Biochemist: The target is the flagellar FliJ protein from Sporomusaceae.

Target sequence: MKPFRFRLEKLLEFRKTHKEQSQIAFLQATRQLRIEKDLSAELECNLSGNIALLHTQQQQSLSVEILKSFRYYIDKISDDINKQNLLVIRAEEHRHECLCILAEAEKNHKVVEKYRERKLQQYQDDTMKEEQKLLDEIGLQIYIRDK

Starting minibinder: MDERAKKLAEELMKDPEKTIERYVKEGKLNELIDLGAEYILYAEDNGELSEEELEKLEKIAEKAAKKQNKIPMNRVKKNPFFQRILRKREEASQ

Folding the sequences together gives this model.
């Protein structure tokens, strides 16, 4: 009885490997997007906190130099937020590209996987037919001999 | 499909690199690989190709699949965010 052989086994392996590599890239991109979003949220929190502190201090007759320092720092955080929002957008674009690549890699792997499953089923059916033929032939030989 | 796939197999056997590059430029490399895979299995089932011809088409399909894999990952590797991630991983491993 011959073992099962799938002619496109190496093609299947290449597509499985590519799918796995695409999965890793997508997960890394997803983690990086989360990191960038968390940093954006931290900057927003810092901005809100410093605006609230400035409003409280304005009621206390601060020096011009202290107020200038607050305004400079708030403007700096606002600039950092703008830059961080751009990085979040770029991370989202990168994650989306990785997702598209993964989706195509999964589709491509599944197509060849289905070919293998179909060939395996055909092999199993053919093997059962050959085994039944052999059993029928053996039974006939036993019957003829014992008659 | 058999006629289209048969013509494709003949073209691939004649000059596989040129055929693969043409399908890459047209954005149809996946279609080439799928059609070729179907034909290889069909030809095997029906005894239409020798074992040598089937092995040749297998190697061509493997070459095309390797090229297909490189094209998307090259775009991902060129992304500045991905390069930043790689630098951070190298620094962490020191």
């Amino acid at each position: 009885m011959k073992p099962f052989r799938f002619r496109l086994e190496k093609l299947l392996e290449f597509r499985k490997t590519h799918k796995e590599q695409s999965q890793i890239a997508f997960l890394q991109a997803t983690r990086q997007l989360r990191i960038e979003k968390d940093l954006s949220a931290e900057l927003e929190c810092n901005l809100s906190g410093n605006i609230a502190l400035l409003h409280t201090q304005q009621q206390q007759s601060l020096s011009v130099e202290i107020l200038k320092s607050f305004r400079y720092y708030i403007d700096k955080i606002s600039d950092d937020i703008n830059k961080q929002n751009l990085l979040v957008i770029r991370a989202e674009e990168h994650r989306h590209e990785c997702l598209c690549i993964l989706a195509e890699a999964e589709k491509n792997h599944k197509v060849v996987e289905k070919y293998r499953e179909r060939k395996l089923q055909q092999y199993q059916d053919d093997t059962m037919k050959e085994e039944q033929k052999l059993l029928d032939e053996i039974g006939l030989q036993i019957y003829i001999r014992d008659k | 499909m058999d006629e289209r796939a048969k013509k494709l197999a003949e073209e691939l056997m004649k000059d596989p690199e040129k055929t693969i590059e043409r399908y890459v430029k047209e954005g149809k490399l996946n279609e080439l690989i799928d059609l070729g895979a179907e034909y290889i299995l069909y030809a095997e089932d029906n005894g239409e190709l020798s074992e040598e011809e089937l092995e040749k088409l297998e190697k061509i399909a493997e070459k095309a699949a390797k090229k297909q894999n490189k094209i998307p990952m090259n775009r991902v590797k060129k992304n500045p965010f991905f390069q930043r991630i790689l630098r951070k991983r190298e620094e962490a491993s020191q």

Structural biologist: Every structure and effect here comes from computational prediction, not measurement.

Biochemist: What do the binder swaps Met13Leu, Phe82Tyr and Ile85Tyr do?

Structural biologist: This candidate ranks better and becomes the current lead. In binder helix 5, position 82 moves from the target's His94 to Ala25, and 85 from its Gln32 to Gln28. Position 13, in helix 1, has no steady contact either way. Tyrosine may suit this partly polar surface, but the three swaps share the credit.

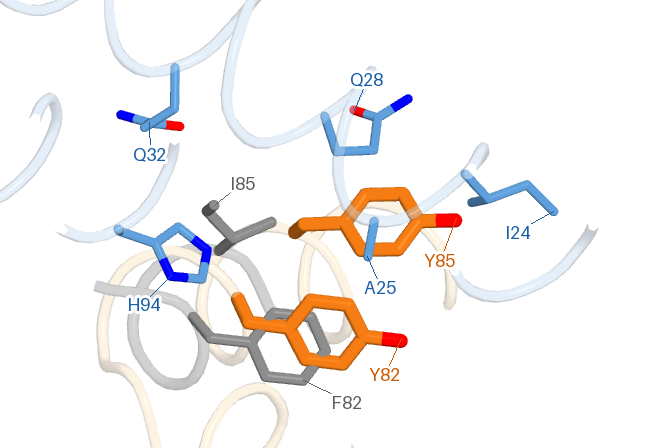
Ile85Tyr and Phe82Tyr near target Ala25, Gln28, Gln32 and His94, with old side chains gray, new ones orange and target residues blue. These views use one predicted model apiece and draw its polar contacts as dashes; the text follows the consensus of the predictions, so the two can differ.

Biochemist: What about Asp45Ser, Glu58Ile and Phe81His?

Structural biologist: They are predicted to bind worse. In helix 3, Ser45 replaces a salt bridge to target Lys119 with a hydrogen bond. In helix 4, Ile58 still touches target Arg7 but cannot pair with its charge. His81, in helix 5, loses the target's Gln32 and His94. Removing those acids plausibly hurts, although other salt bridges appear.

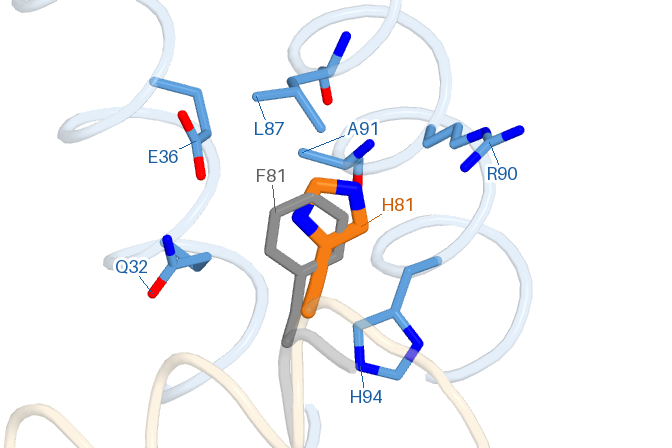
Phe81His amid target Glu36, Leu87, Arg90 and Ala91.

Biochemist: And Asn69Gln with Lys88Ser?

Structural biologist: The ranking hardly moves, so neither is kept. In helix 4, the longer Gln69 retains target His18, leaves Phe14 and hydrogen-bonds to Gln21. Position 88, in helix 5, has no stable partner before or after.

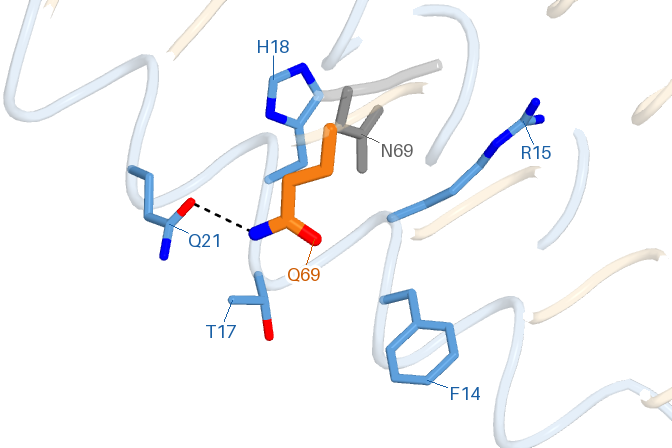
Asn69Gln beside target Phe14, His18 and Gln21.

Biochemist: How do Ile40Tyr, Ala61Met, Phe81Trp and Arg84Ser fare?

Structural biologist: They rank far worse. Trp81 loses the target's Gln32, Glu36 and Leu87, and nearby Ser84 gives up the salt bridge to Glu36. Tyr40 in helix 3 adds a hydrogen bond to target Arg7, but binder Leu54 and Glu58 stop resting against that arginine. Met61 in helix 4 only grazes the target. The added bulk may fit poorly.

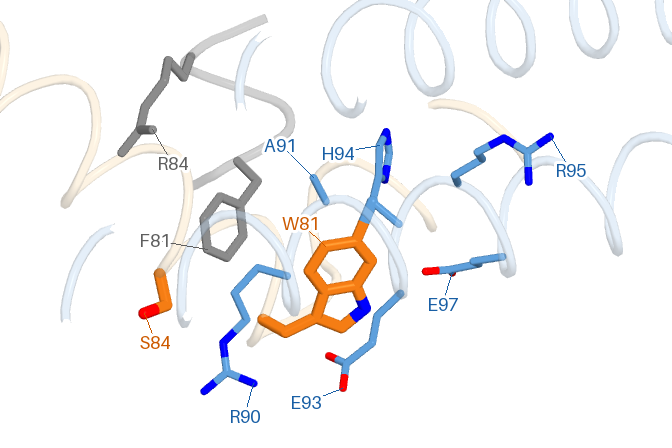
Phe81Trp and Arg84Ser near target Arg90, Ala91 and His94, with the old binder laid onto the new pose.

Biochemist: What happens with Leu41Met and Gln68Ile?

Structural biologist: Predicted binding is worse. Met41 in helix 3 keeps the target's Phe6, Leu8 and Tyr115 and adds Lys119. Ile68 in helix 4 cannot make glutamine's hydrogen bond to target Arg15. Either swap could be responsible.

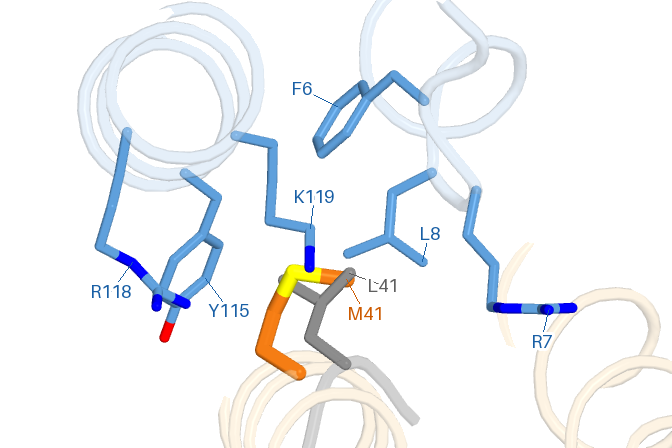
Leu41Met among target Phe6, Leu8, Tyr115 and Lys119.

Biochemist: And Glu38Lys with Gln68Phe?

Structural biologist: That pair is predicted to bind better and joins the current lead. Lys38 in helix 3 lies against target Tyr115, which the glutamate only brushes. Phe68 skims the target's Arg15, Glu104 and Asn108. It too lacks the hydrogen bond to Arg15, so that bond appears dispensable.

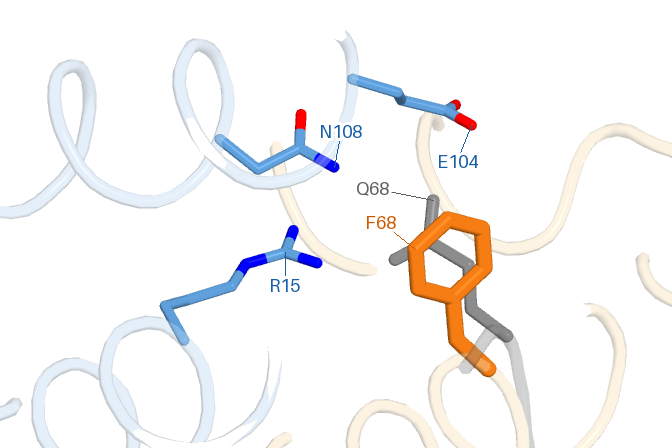
Gln68Phe near target Arg15, Glu104 and Asn108.

Biochemist: What comes of Ile33Met, Leu54Phe, Ala61Asn and Asn69Ser?

Structural biologist: The candidate ranks worse. Met33 in helix 3 loses the hydrophobic contact with target Leu11, and Ser69 loses a hydrogen bond to the backbone of target Phe14. In helix 4, Phe54 stays on target Arg7, while Asn61 puts a polar group near the target's Leu8 and Leu11. That greasy patch may be less well matched.

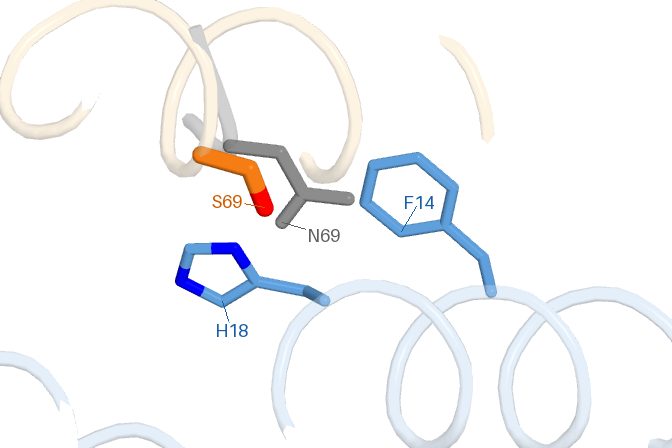
Asn69Ser beside target Phe14 and His18.

Biochemist: How about Glu44Lys, Glu62Arg and Phe81Asn?

Structural biologist: These rank far worse, with no reliable pose to inspect. In the current lead, Glu44 in helix 3 pairs with target Arg7 and Lys119, and Glu62 in helix 4 rests on target Lys10 and Phe14. Positive replacements could be repelled, and Asn81 offers less nonpolar surface.

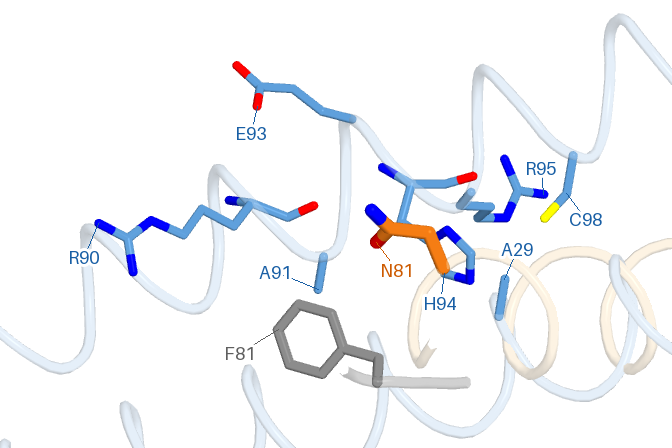
Phe81Asn near target Arg90, Ala91 and His94, with the candidate laid onto the earlier pose.

Biochemist: What do Asp34Gly and Leu41Asp give?

Structural biologist: Predicted binding is about the same, and the current lead stays. Asp41 loses the target's Phe6 and Leu8 but forms salt bridges with its Arg118 and Lys119, perhaps an even trade. Position 34, also in helix 3, makes only glancing contact either way.

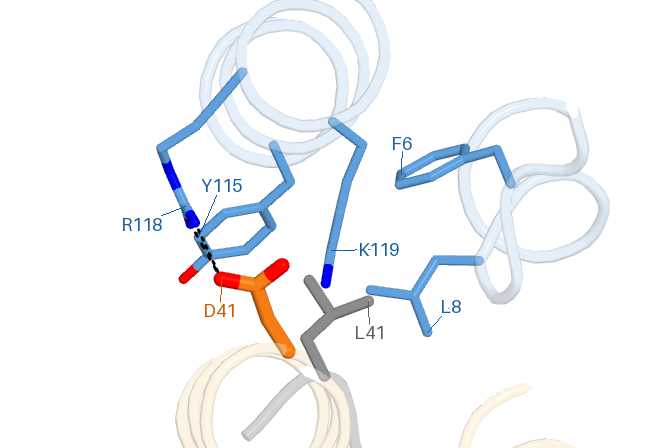
Leu41Asp among target Phe6, Leu8, Tyr115, Arg118 and Lys119.

Biochemist: And Asp34Asn with Ile40Met?

Structural biologist: They rank roughly level and are not kept. Asn34 gains a hydrogen bond to target Arg15, while Met40 holds target Leu8 but lets go of Arg7. Gain and loss may cancel.

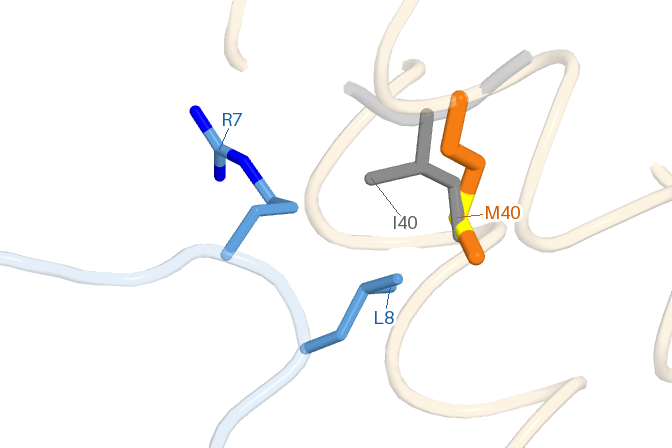
Ile40Met beside target Arg7 and Leu8.

Biochemist: What about Glu44Asn, Glu51Arg, Phe81Tyr and Arg84Gln?

Structural biologist: This candidate is predicted to bind far worse, and its placement is uncertain. The swaps remove the current lead's salt bridges from Glu44 and helix 4's Glu51 to target Arg7, from Glu44 to target Lys119, and from Arg84 to target Glu36. Lost charge pairing is a likely cause, though Tyr81 could contribute.

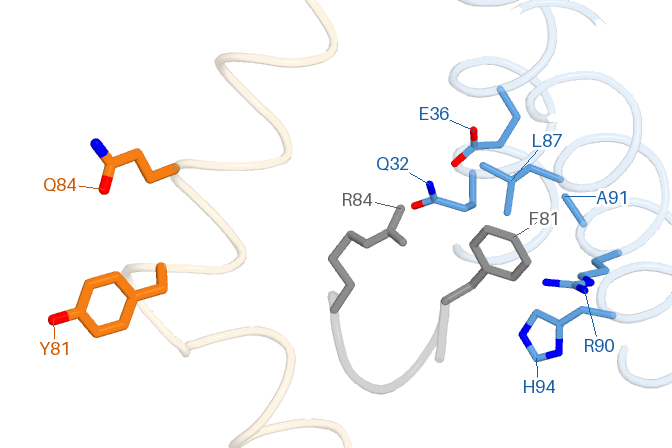
Phe81Tyr and Arg84Gln near target Glu36, Leu87 and Arg90, with the candidate superimposed on the earlier pose.

Biochemist: How do Asn69Gln, Pro72Val, Lys77Arg and Phe81Ile do?

Structural biologist: They rank better, and all four enter the current lead. Gln69 trades the backbone bond at target Phe14 for a hydrogen bond to Gln21. Val72 keeps target Ile101 and adds His18, and removing proline may steady helix 4. Ile81 holds the target's Gln32, Arg90, Ala91 and His94 but releases Glu36 and Leu87. Position 77 still has no steady partner. Since Asn69Gln changes little alongside Lys88Ser, the gain may depend on its companions here.

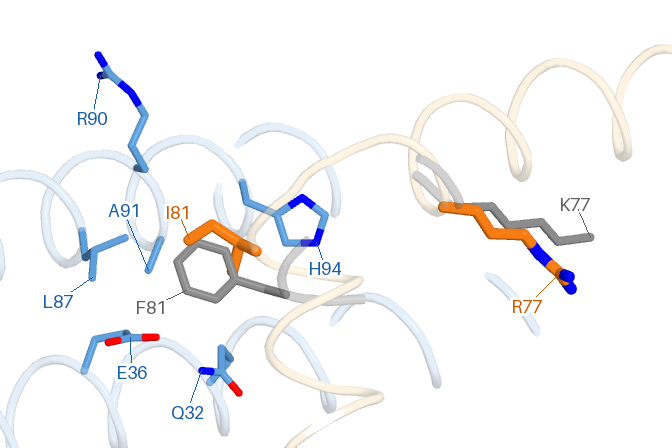
Phe81Ile and Lys77Arg with target Gln32, Arg90, Ala91 and His94.

Biochemist: And Arg84Ile with Tyr85Ile?

Structural biologist: The ranking is essentially unchanged, so neither carries forward. Ile85 covers target Gln28 and Gln32 as tyrosine does. Ile84 loses the salt bridge to target Glu36, suggesting that this pairing is not essential.

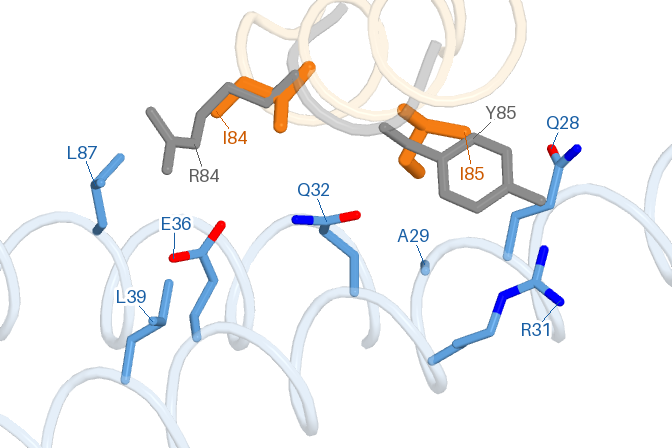
Tyr85Ile and Arg84Ile near target Gln28, Gln32, Glu36 and Leu87.

Biochemist: What follows from Asn30Tyr and Asp45Asn?

Structural biologist: Binding is predicted to be worse. Tyr30 in helix 3 keeps the hydrogen bond to target Asn108 but loses the one to Arg15, and binder Ile33 comes away from target Leu11 and Arg15. Asn45 reduces the salt bridge with target Lys119 to a hydrogen bond, as Ser45 does. That charge may matter, but neither candidate isolates it.

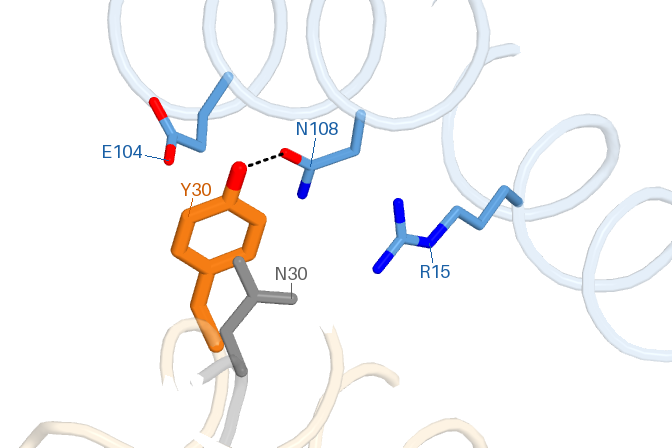
Asn30Tyr beside target Arg15, Glu104 and Asn108.

Biochemist: What about Ala37Val, Glu44Arg, Glu55Gln and Asn79Asp?

Structural biologist: They rank far worse and yield no trustworthy pose. In the current lead, Ala37 and Glu55 make only light contact, while the loop residue Asn79 hydrogen-bonds to target His94. Arg44 would face the target's positive Arg7 and Lys119, so repulsion is a reasonable suspect.

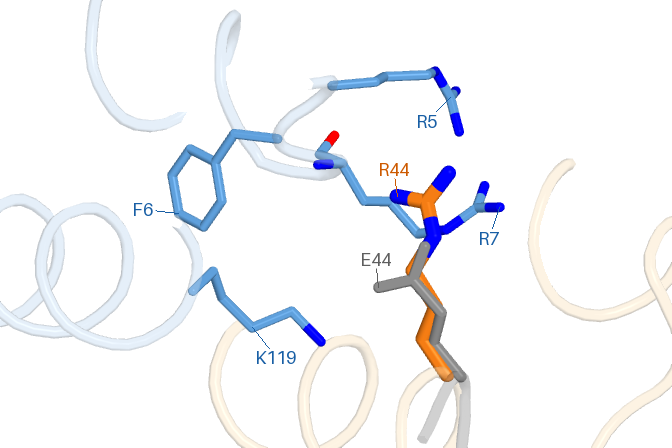
Glu44Arg near target Arg7 and Lys119, with the candidate laid onto the earlier pose.

Biochemist: And Glu51His, Glu58Arg, Glu62Arg and Tyr82Asn?

Structural biologist: Predicted binding is far worse, again without a dependable pose. Three helix 4 acids facing target Arg7 and Lys10 disappear, two becoming arginines, which probably sets like charges against each other. The replaced Tyr82 has only marginal contacts.

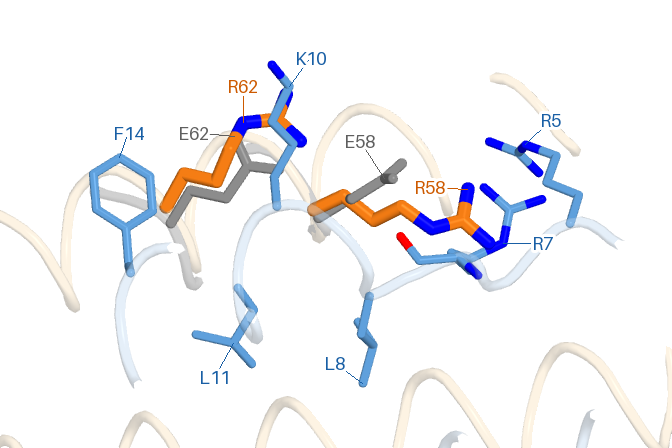
Glu62Arg and Glu58Arg near target Arg7, Lys10 and Phe14, with the candidate overlaid on the earlier pose.

Biochemist: How do Leu41Arg, Glu55Leu and Glu62Ser compare?

Structural biologist: They rank about even with the current lead, which stays. Arg41 keeps target Tyr115, loses Phe6 and Leu8, and approaches the like-charged Arg118. Leu55 remains peripheral, and binder Glu58 loses its salt bridge to target Arg7. Ser62 retains the target's Lys10 and Phe14 and adds a hydrogen bond to its Leu11 backbone, which may compensate.

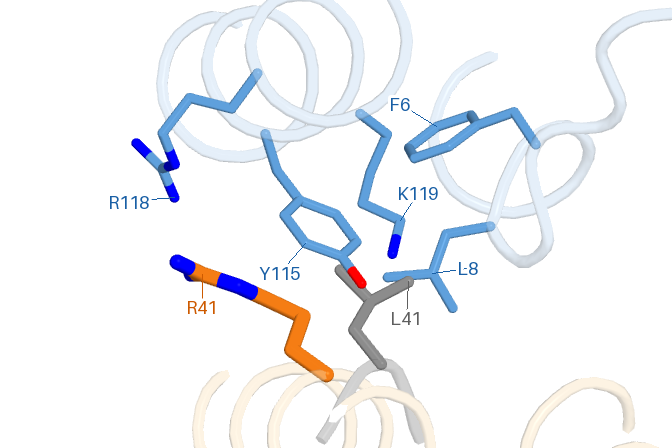
Leu41Arg among target Phe6, Leu8, Tyr115 and Arg118.

Biochemist: What do Glu51Ser, Leu54Asp, Glu62Asp and Lys88Ser do?

Structural biologist: The candidate ranks far worse, and its pose shifts. Ser51 loses the salt bridge to target Arg7, Asp62 leaves target Phe14, and Ser88 leaves target Ile35. Asp54 and Asp62 do pair with the target's Arg7 and Lys10, respectively, so new salt bridges apparently cannot make up for what the longer side chains provide.

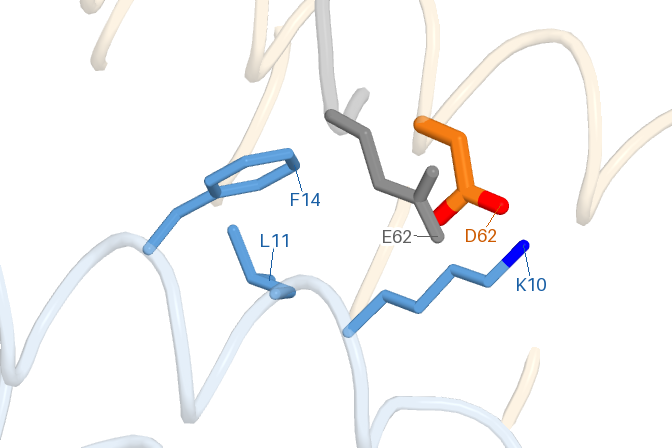
Glu62Asp beside target Lys10, Leu11 and Phe14.

Biochemist: Which design ranks best overall?

Structural biologist: The one carrying Met13Leu, Glu38Lys, Gln68Phe, Asn69Gln, Pro72Val, Lys77Arg, Phe81Ile, Phe82Tyr and Ile85Tyr. It is predicted to bind far better than the start, with a confidently modelled interface.

Its sequence: MDERAKKLAEELLKDPEKTIERYVKEGKLNELIDLGAKYILYAEDNGELSEEELEKLEKIAEKAAKKFQKIVMNRVRKNPIYQRYLRKREEASQ

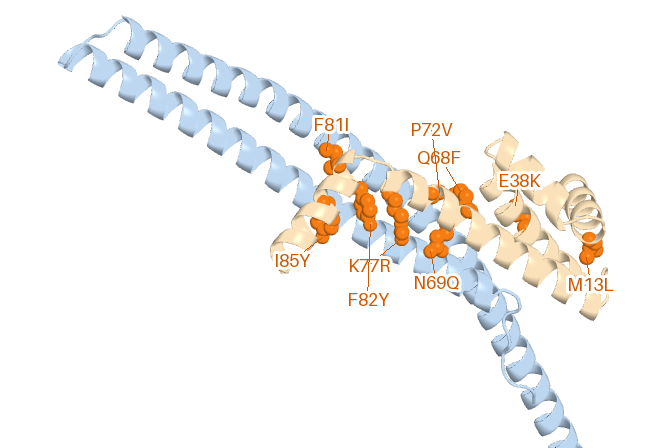
The whole final complex, with the target pale blue, the binder pale orange and side chains that differ from the start as orange spheres.

Biochemist: So what does this target want from a binder?

Structural biologist: The predictions favor acids at binder positions 44, 45, 51 and 58, facing the target's Arg7 and Lys119. Beside them, binder Ile33, Ile40 and Leu54 supply nonpolar contact along target Arg7, Leu8 and Leu11, and a small amide at 30 bonds to target Arg15 and Asn108. Position 62 accepts glutamate or serine, both of which keep contact with target Phe14.

Further along, they favor an aromatic ring at 68, glutamine at 69 and valine at 72 around target His18. Isoleucine at 81 suits the target's Arg90, Ala91 and His94, and either tyrosine or isoleucine at 85 covers its Gln28 and Gln32. Binder positions 34, 41 and 84 appear more tolerant.

They argue most against positive charge at 44, 51, 58 or 62, and against shortening several contacting side chains at once. Candidates with polar or bulkier residues at 81 also rank worse. Because all these swaps come in groups, each preference for a single position remains an inference.